# Mutations in a minibinder against a Phytoplasma tRNA methyltransferase

The target was a tRNA methyltransferase from Phytoplasma.

Target sequence: MKRIPFIASLTKGYNTVLDIGTDHGLVLKKAFQKGYIQKAIASDLRSKPLLQSQKNLQNYPVTFYLSDGFAKIDQDFDLALICGLGTHTIIKILEQAPNKSKHFVLGAQSKQKYLKQWLSENHFTTLAEYYLFDKFFYSFLKITGIN

Starting binder sequence: NEELSEELVELIIEIFLKQDEIYDVEDNSGDKKLIKKLKKEYKKLVKKFLKFKLDESEIQKFIAEAFKLLLDN

Backbone model:
């Protein structure tokens, strides 16, 4: 199974999805094409990928933020995707989440053991674990925490 | 069979460890010569894995087993 359609499939059942580090916006585009979500929030730290995401998502109800994690994001969401990032970056983003009781899908590039330990120690519950091979082996965690 | 399943799980673990090693070198030293060597080794392991021609259900099963062994200890 390909990585982009797989991550998009994890948005099914959520109304508003935030994609932190959206890059070119292809996960959200797939989620809209499949009818999984009603609206989205796309963010990236980098202006060029975010501009490309605006082009790719121009026909869908998406709000865009040039943001370091949650720093500039002032809209509510049901699920946040935090994928394709290093574990330390994911942890920094989670520490600054405005509402930790939301659902999050984490896709760490490495150090998955440390991430799982940190989540347990910081009162996050793992709701589901997913695995995928698409050129590389990927693991994803769906989690929720406590404020 | 059981012997083939163990070989496959061990291969998947080896691939995960190689992925982690590449990431650690990239994140810490950035030693380009070492990264190139590690990526070459990684490609050989993946090629061996692809020869098993697993379907999606089998891939999910064996990756999950390998992750349990690797991450629970």
């Amino acid at each position: 199974m390909k990585r982009i359609p797989f991550i998009a499939s994890l948005t099914k059942g959520y109304n508003t999805v935030l994609d932190i580090g959206t890059d070119h916006g292809l996960v959200l585009k797939k989620a809209f094409q499949k009818g999984y979500i009603q609206k989205a929030i796309a963010s990236d730290l980098r202006s060029k990928p975010l501009l490309q995401s605006q082009k790719n998502l121009q026909n869908y109800p998406v709000t865009f933020y040039l943001s370091d994690g949650f720093a500039k994001i002032d809209q509510d969401f049901d699920l946040a995707l935090i994928c394709g990032l290093g574990t330390h970056t994911i942890i920094k983003i989670l520490e600054q989440a405005p509402n930790k009781s939301k659902h999050f899908v984490l896709g760490a590039q490495s150090k998955q053991k440390y991430l799982k330990q940190w989540l347990s120690e910081n009162h996050f519950t793992t709701l589901a674990e997913y695995y995928l091979f698409d050129k590389f082996f990927y693991s994803f965690l769906k989690i929720t925490g406590i404020n | 069979n059981e012997e083939l399943s163990e070989e496959l799980v061990e291969l998947i673990i080896e691939i995960f460890l190689k992925q982690d090693e590449i990431y650690d070198v990239e994140d810490n030293s950035g030693d380009k010569k070492l990264i190139k060597k590690l990526k070459k080794e990684y490609k050989k392991l993946v090629k061996k894995f692809l020869k098993f021609k697993l379907d999606e259900s089998e891939i999910q099963k064996f990756i999950a087993e390998a992750f349990k062994l690797l991450l629970d200890n």

All structures and binding effects described here were computed rather than measured.

## D to Q at position 24 and F to W at position 49

Changing binder D24 to Q and F49 to W left performance in silico about level with the parent (the best design so far, here the starting one). In helix 2, tryptophan lay against target F133 and F137 as phenylalanine had. In helix 1, Q24 only grazed target S110 and K111. Binder D20 lost its hydrogen bond to the target K111 backbone, and neither mutation was kept.

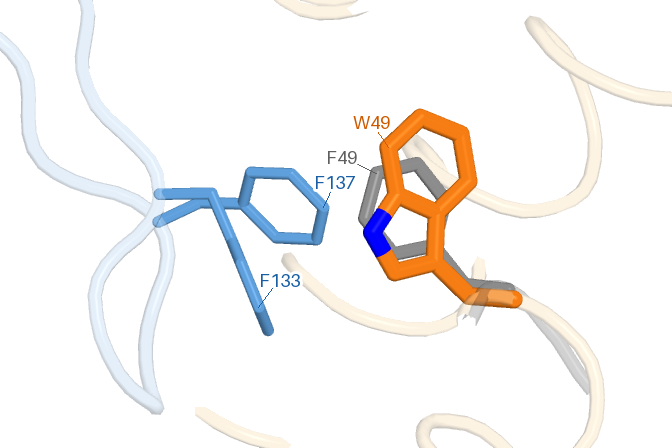
F to W at position 49 beside target F133 and F137, with the old side chain gray, the new one orange and target residues blue. In every panel, a dashed line is a polar contact in that particular model; the text counts only contacts that most of the models share.

## I to Q at position 59 and F to V at position 67

The mutant with Q for I59 and V for F67 roughly matched the parent and was set aside. Both sites lay in helix 3. Either residue at 59 only brushed target F133, while V67 retained contact with target Y131 but no longer reached S139.

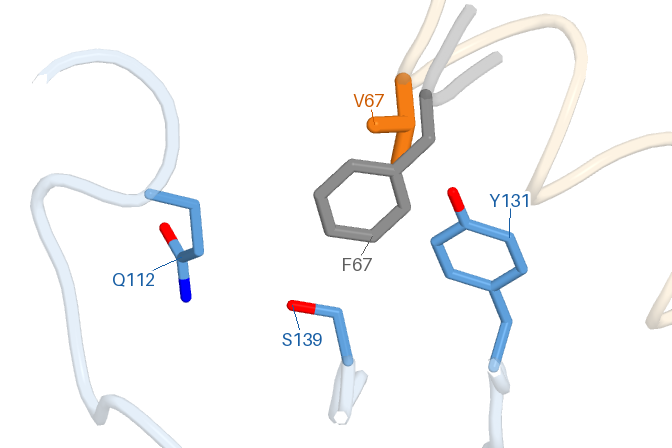
F to V at position 67, with target Q112, Y131 and S139.

## F to L at position 49

Replacing F49 with L made no clear difference in silico, so the parent stayed. Leucine gave up the packing against target F133 and scarcely reached F137. Binder I59 came into contact with target F133, which may have compensated.

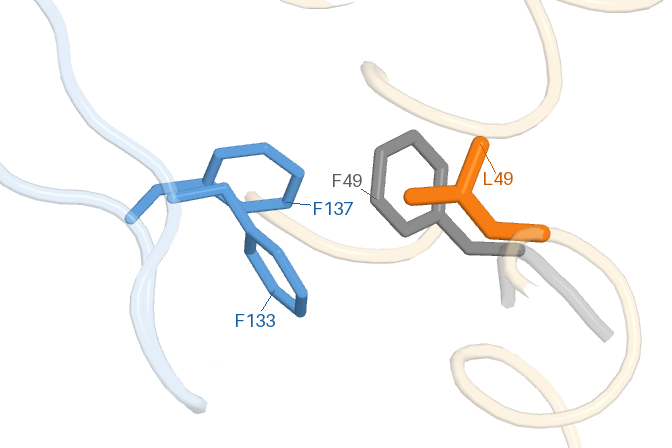
F to L at position 49, with target F133 and F137.

## Y to H at position 42

With H in place of Y42, the mutant far outperformed the parent in silico and replaced it. In helix 2, tyrosine had rested on target F136 and hydrogen-bonded to the K135 backbone. Histidine retained only the F136 contact. The smaller ring may have fitted this target loop more easily, but the contacts did not explain so large a gain.

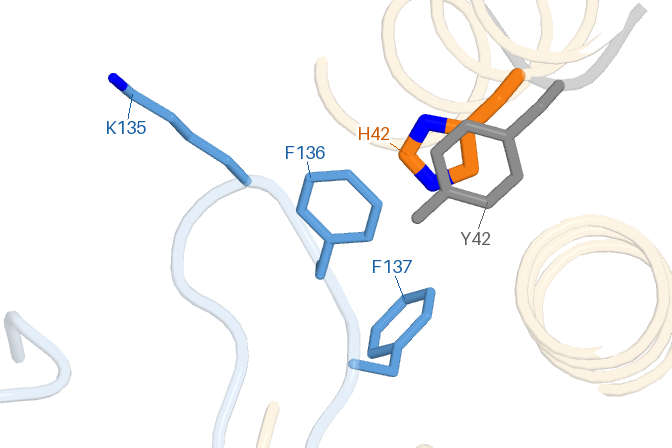
Y to H at position 42, with target K135, F136 and F137.

## F to L at position 49 and D to V at position 72

Combining L for F49 with V for D72 gave a mutant that greatly underperformed the parent in silico and was discarded. L49 held on to target F137 but not F133, and binder D20 lost its bond to the target K111 backbone. At the end of helix 3, V72 grazed target K113, whereas aspartate had made no steady contact.

Because L49 had been tolerated earlier, removing a negative charge near that lysine was a plausible cause. The parent had changed in between, however, so neither mutation could be singled out.

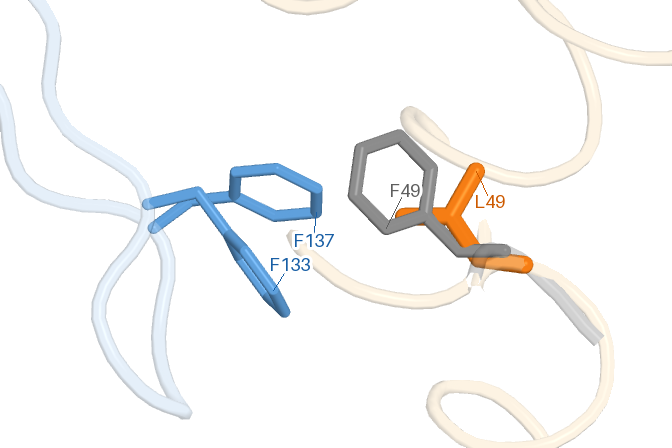
F to L at position 49, with target F133 and F137.

## Q to V at position 19

Valine in place of Q19 underperformed by a wide margin in silico and was rejected. From helix 1, glutamine had lain against target F136 and F137 and hydrogen-bonded to the F137 backbone. The short, nonpolar valine lost all of this and only skimmed target Q109. New contacts elsewhere, including a hydrogen bond from binder Y23 to target Q109, apparently could not make up the loss.

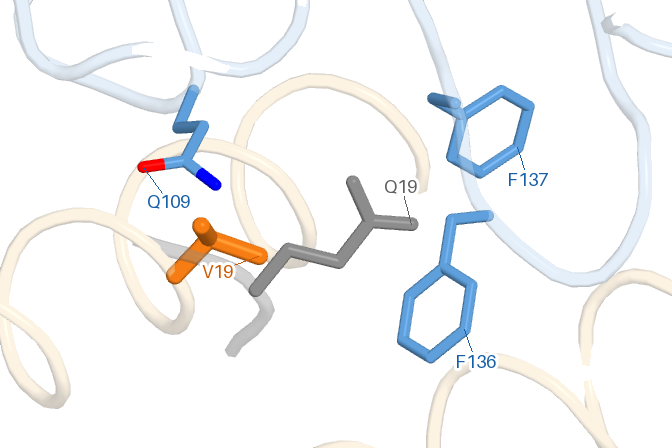
Q to V at position 19, with target Q109, F136 and F137.

## Y to H at position 23

Exchanging Y23 for H produced a near tie with the parent, which was retained. In helix 1, histidine met target Q109 and S110 just as tyrosine had, suggesting that these contacts did not require the larger ring.

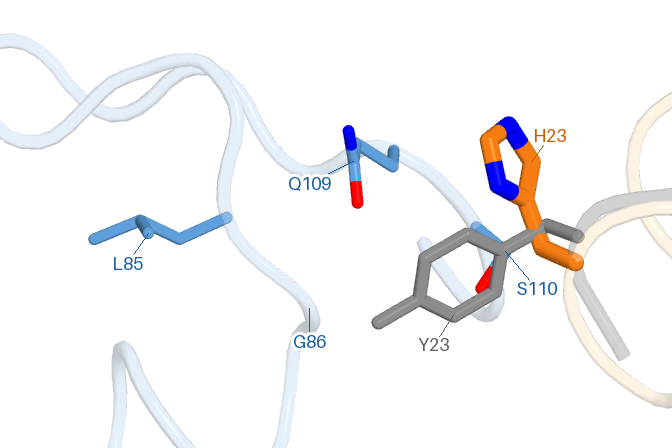
Y to H at position 23, with target L85, G86, Q109 and S110.

## L to V at position 71

The mutant carrying V for L71 outperformed the parent in silico and was carried forward. Near the end of helix 3, leucine had contacted Q112 and K113 on a target helix, whereas valine sat against K113 and K116. Binder F67 shifted from target F137 to Q112, and binder F16 did the reverse. The shorter side chain may have let these rings settle more favorably, although the bond from binder D20 to the target K111 backbone was lost.

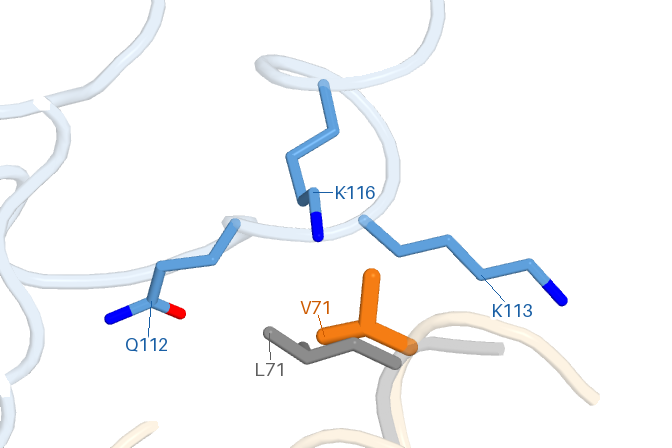
L to V at position 71, with target Q112, K113 and K116.

## H to Y at position 42 and F to S at position 67

With H42 returned to Y and F67 changed to S, the mutant underperformed severely in silico and was dropped. Y42 still touched target F136, while S67 kept target Y131 but lost Q112 and S139. Undoing the earlier gain at position 42 probably contributed, and so may the reduced packing of serine, but their effects were not separated.

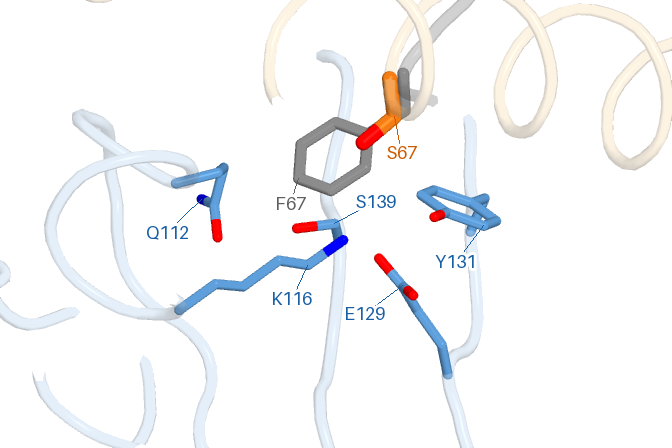
F to S at position 67, with target Q112, K116, E129, Y131 and S139.

## Y to F at position 23

Phenylalanine in place of Y23 performed about as well as the parent and was not adopted. The ring stayed against target Q109 and S110, so the tyrosine hydroxyl appeared to add little.

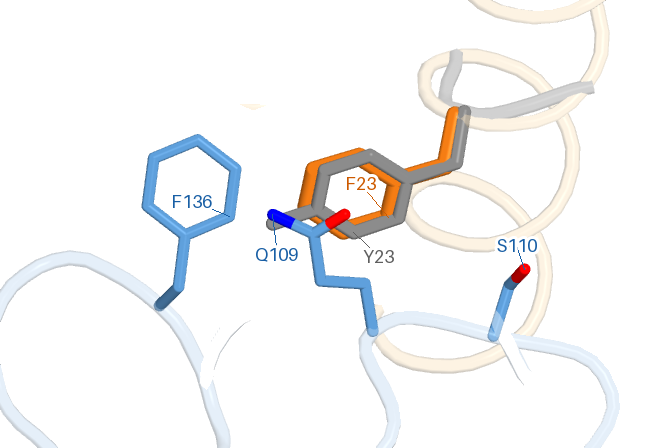
Y to F at position 23, with target Q109, S110 and F136.

## D to T at position 20 and F to V at position 49

The pairing of T for D20 and V for F49 underperformed in silico, leaving the parent in place. In helix 1, T20 preserved the contact with target S110 but removed a negative charge near K111. V49 reached target F137 but not F133, and binder Q60 lost its hydrogen bond to the target Y131 backbone. Either mutation could have been responsible.

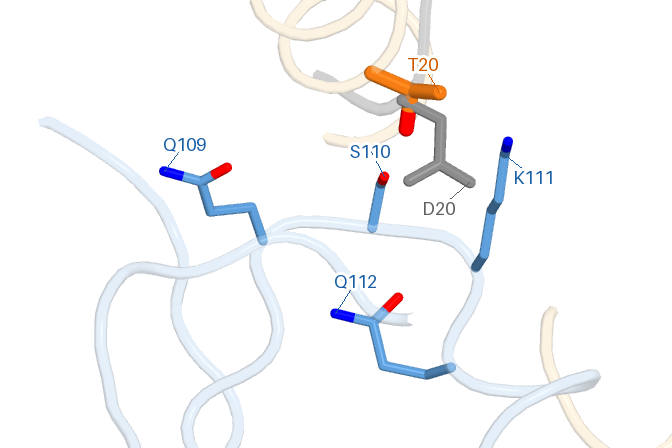
D to T at position 20, with target Q109, S110, K111 and Q112.

## Q to F at position 19

When Q19 became F, the mutant heavily underperformed the parent in silico and was rejected. Like valine, phenylalanine made only glancing contact with target Q109, losing both the packing against F136 and F137 and the backbone hydrogen bond. The failure of both a small and a large hydrophobic residue suggested that the site needed glutamine's flexible reach and polar amide.

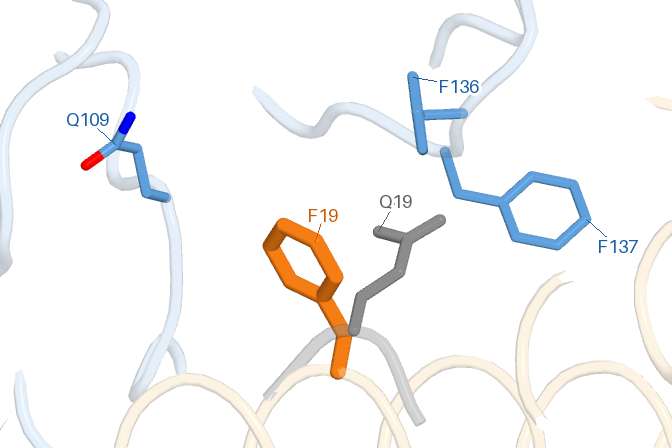
Q to F at position 19, with target Q109, F136 and F137.

## Y to W at position 23 and F to W at position 49

Tryptophans replacing both Y23 and F49 underperformed the parent in silico and were not kept. W23 held target Q109 but traded S110 for F136 and Y138, while W49 remained on target F133 and F137. Binder E56 lost its bond to the target M1 backbone, and binder I63 lost contact with target F133. The added bulk may have disturbed neighboring contacts, although W49 had been tolerated in an earlier background.

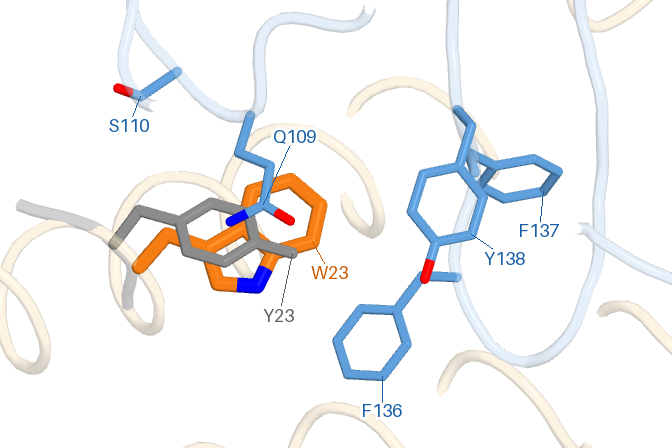
Y to W at position 23, with target Q109, S110, F136, F137 and Y138.

## Q to R at position 60 and I to H at position 63

Together, R for Q60 and H for I63 outperformed the parent in silico, and this mutant became the new parent. Both helix 3 positions faced the target's strands. R60 lay against target Y131 instead of bonding to its backbone. H63 kept isoleucine's contacts with target Y131 and F137, exchanged F133 for Y138 and added a hydrogen bond to S139.

Elsewhere, binder I59 met target F133, binder F67 reached target L141, and binder K68 formed a salt bridge with target E129. Binder Q19 stopped packing against target F137 but kept its hydrogen bond. A polar ring plausibly suited this aromatic patch with its serine, but neither mutation was tested alone.

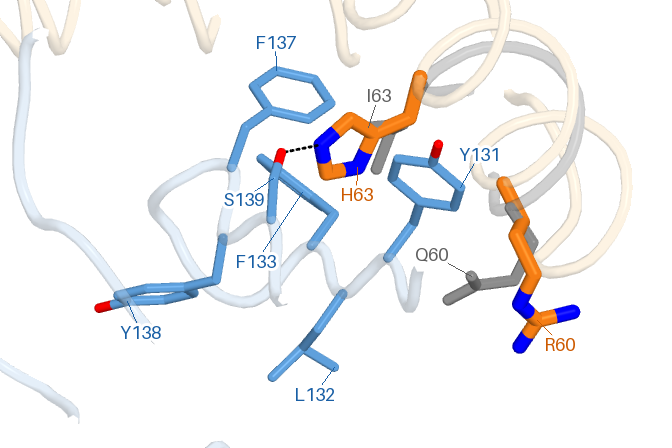
I to H at position 63 and Q to R at position 60, with target Y131, L132, F133, F137, Y138 and S139.

## N to Q at position 73

Little changed in silico when the terminal N73 became Q, and the parent was kept. The hydrogen bond to target K113 came from the binder's backbone, which probably explained why it survived a longer side chain.

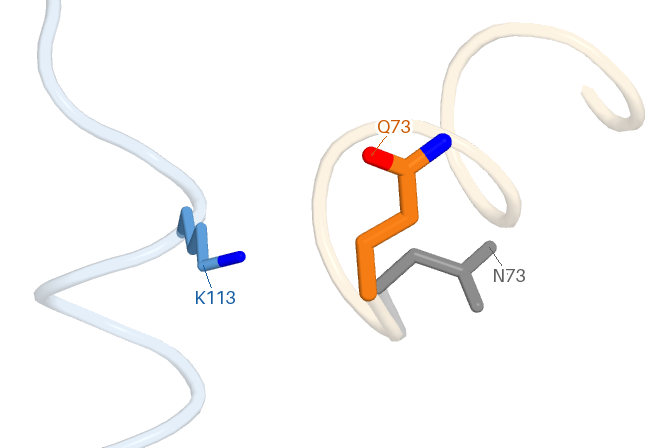
N to Q at position 73, with target K113.

## Y to S at position 23

Serine in place of Y23 was on a par with the parent and was not carried forward. In this parent, tyrosine contacted target G86, Q109 and S110 and hydrogen-bonded to the G86 backbone. Serine merely brushed Q109 and S110, implying that the ring's contacts contributed little to predicted binding.

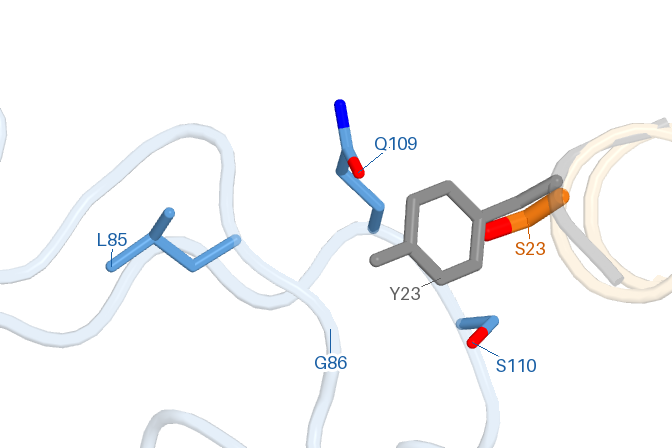
Y to S at position 23, with target L85, G86, Q109 and S110.

## F to Y at position 67

The mutant with Y for F67 neither outperformed nor underperformed appreciably in silico, so phenylalanine stayed. Tyrosine maintained contact with target Q112, Y131 and S139 but lost L141, and its hydroxyl gained no hydrogen bond to the target.

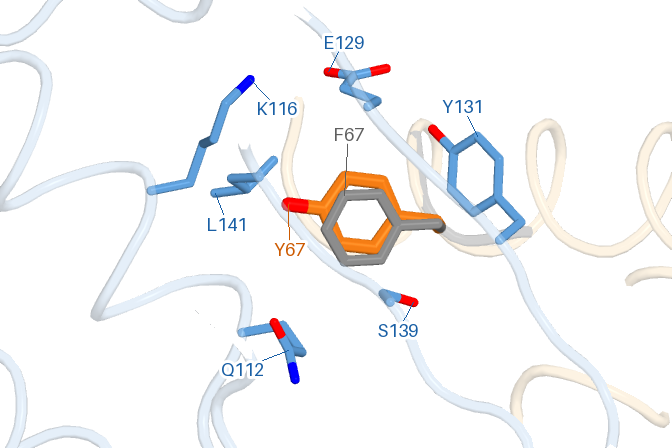
F to Y at position 67, with target Q112, K116, E129, Y131, S139 and L141.

## Y to F at position 23 and K to R at position 61

Changing Y23 to F and K61 to R left performance essentially unchanged, and neither mutation was retained. F23 stayed against target Q109 and S110 but lost the packing and hydrogen bond at G86. Position 61, in helix 3, had no lasting contact with the target as either residue.

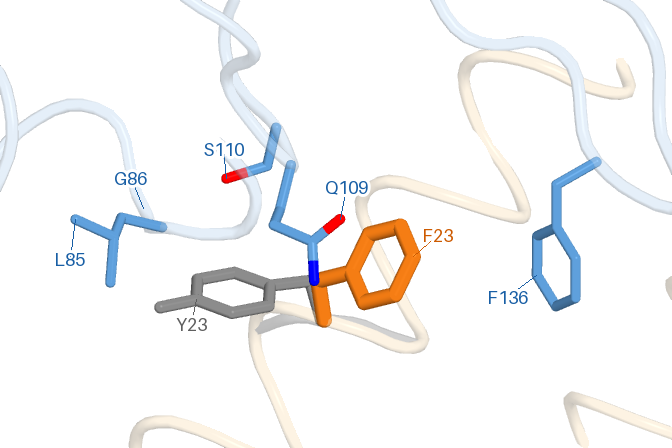
Y to F at position 23, with target L85, G86, Q109, S110 and F136.

## Final design

The best design carried Y to H at position 42, Q to R at position 60, I to H at position 63 and L to V at position 71. It far outperformed the starting binder in silico, and its interface was predicted with confidence.

Final binder sequence: NEELSEELVELIIEIFLKQDEIYDVEDNSGDKKLIKKLKKEHKKLVKKFLKFKLDESEIRKFHAEAFKLLVDN

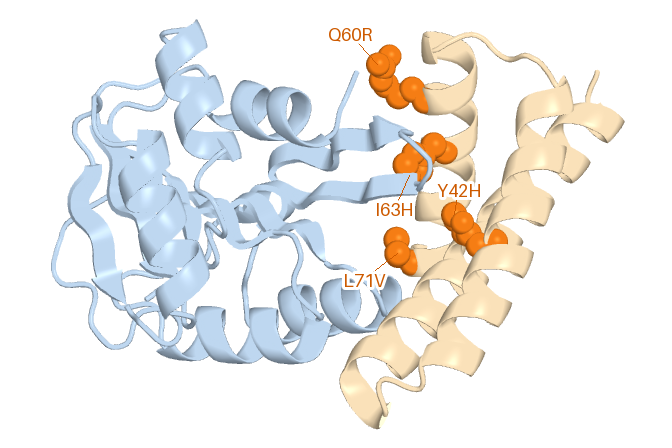
The final complex, with the target pale blue, the binder pale orange and side chains that differ from the start as orange spheres.

## What the predictions favored

The predictions favored a binder that covered the target's aromatic residues Y131, F133, F136 and F137. Binder I12, I15, F16 and F49 surrounded target F137, while binder V46, L50 and I59 covered target F133. Two polar residues stood out beside this hydrophobic layer. Glutamine at binder position 19 bonded to the target F137 backbone, and histidine was strongly preferred to tyrosine at position 42, against target F136.

Along helix 3, valine was favored over leucine at position 71, facing the target helix. Binder R60 and H63 were favored as a pair against target Y131, with the histidine bonding to target S139. Binder position 67 accepted either phenylalanine or tyrosine, and valine in an early double mutant. Position 23 tolerated histidine, phenylalanine and even serine.

The clearest thing to avoid was a hydrophobic replacement for binder Q19. The predictions also disfavored L49 with V72, T20 with V49, W23 with W49, and Y42 with S67. Within those pairs, only tyrosine at position 42 was shown to be unfavorable on its own.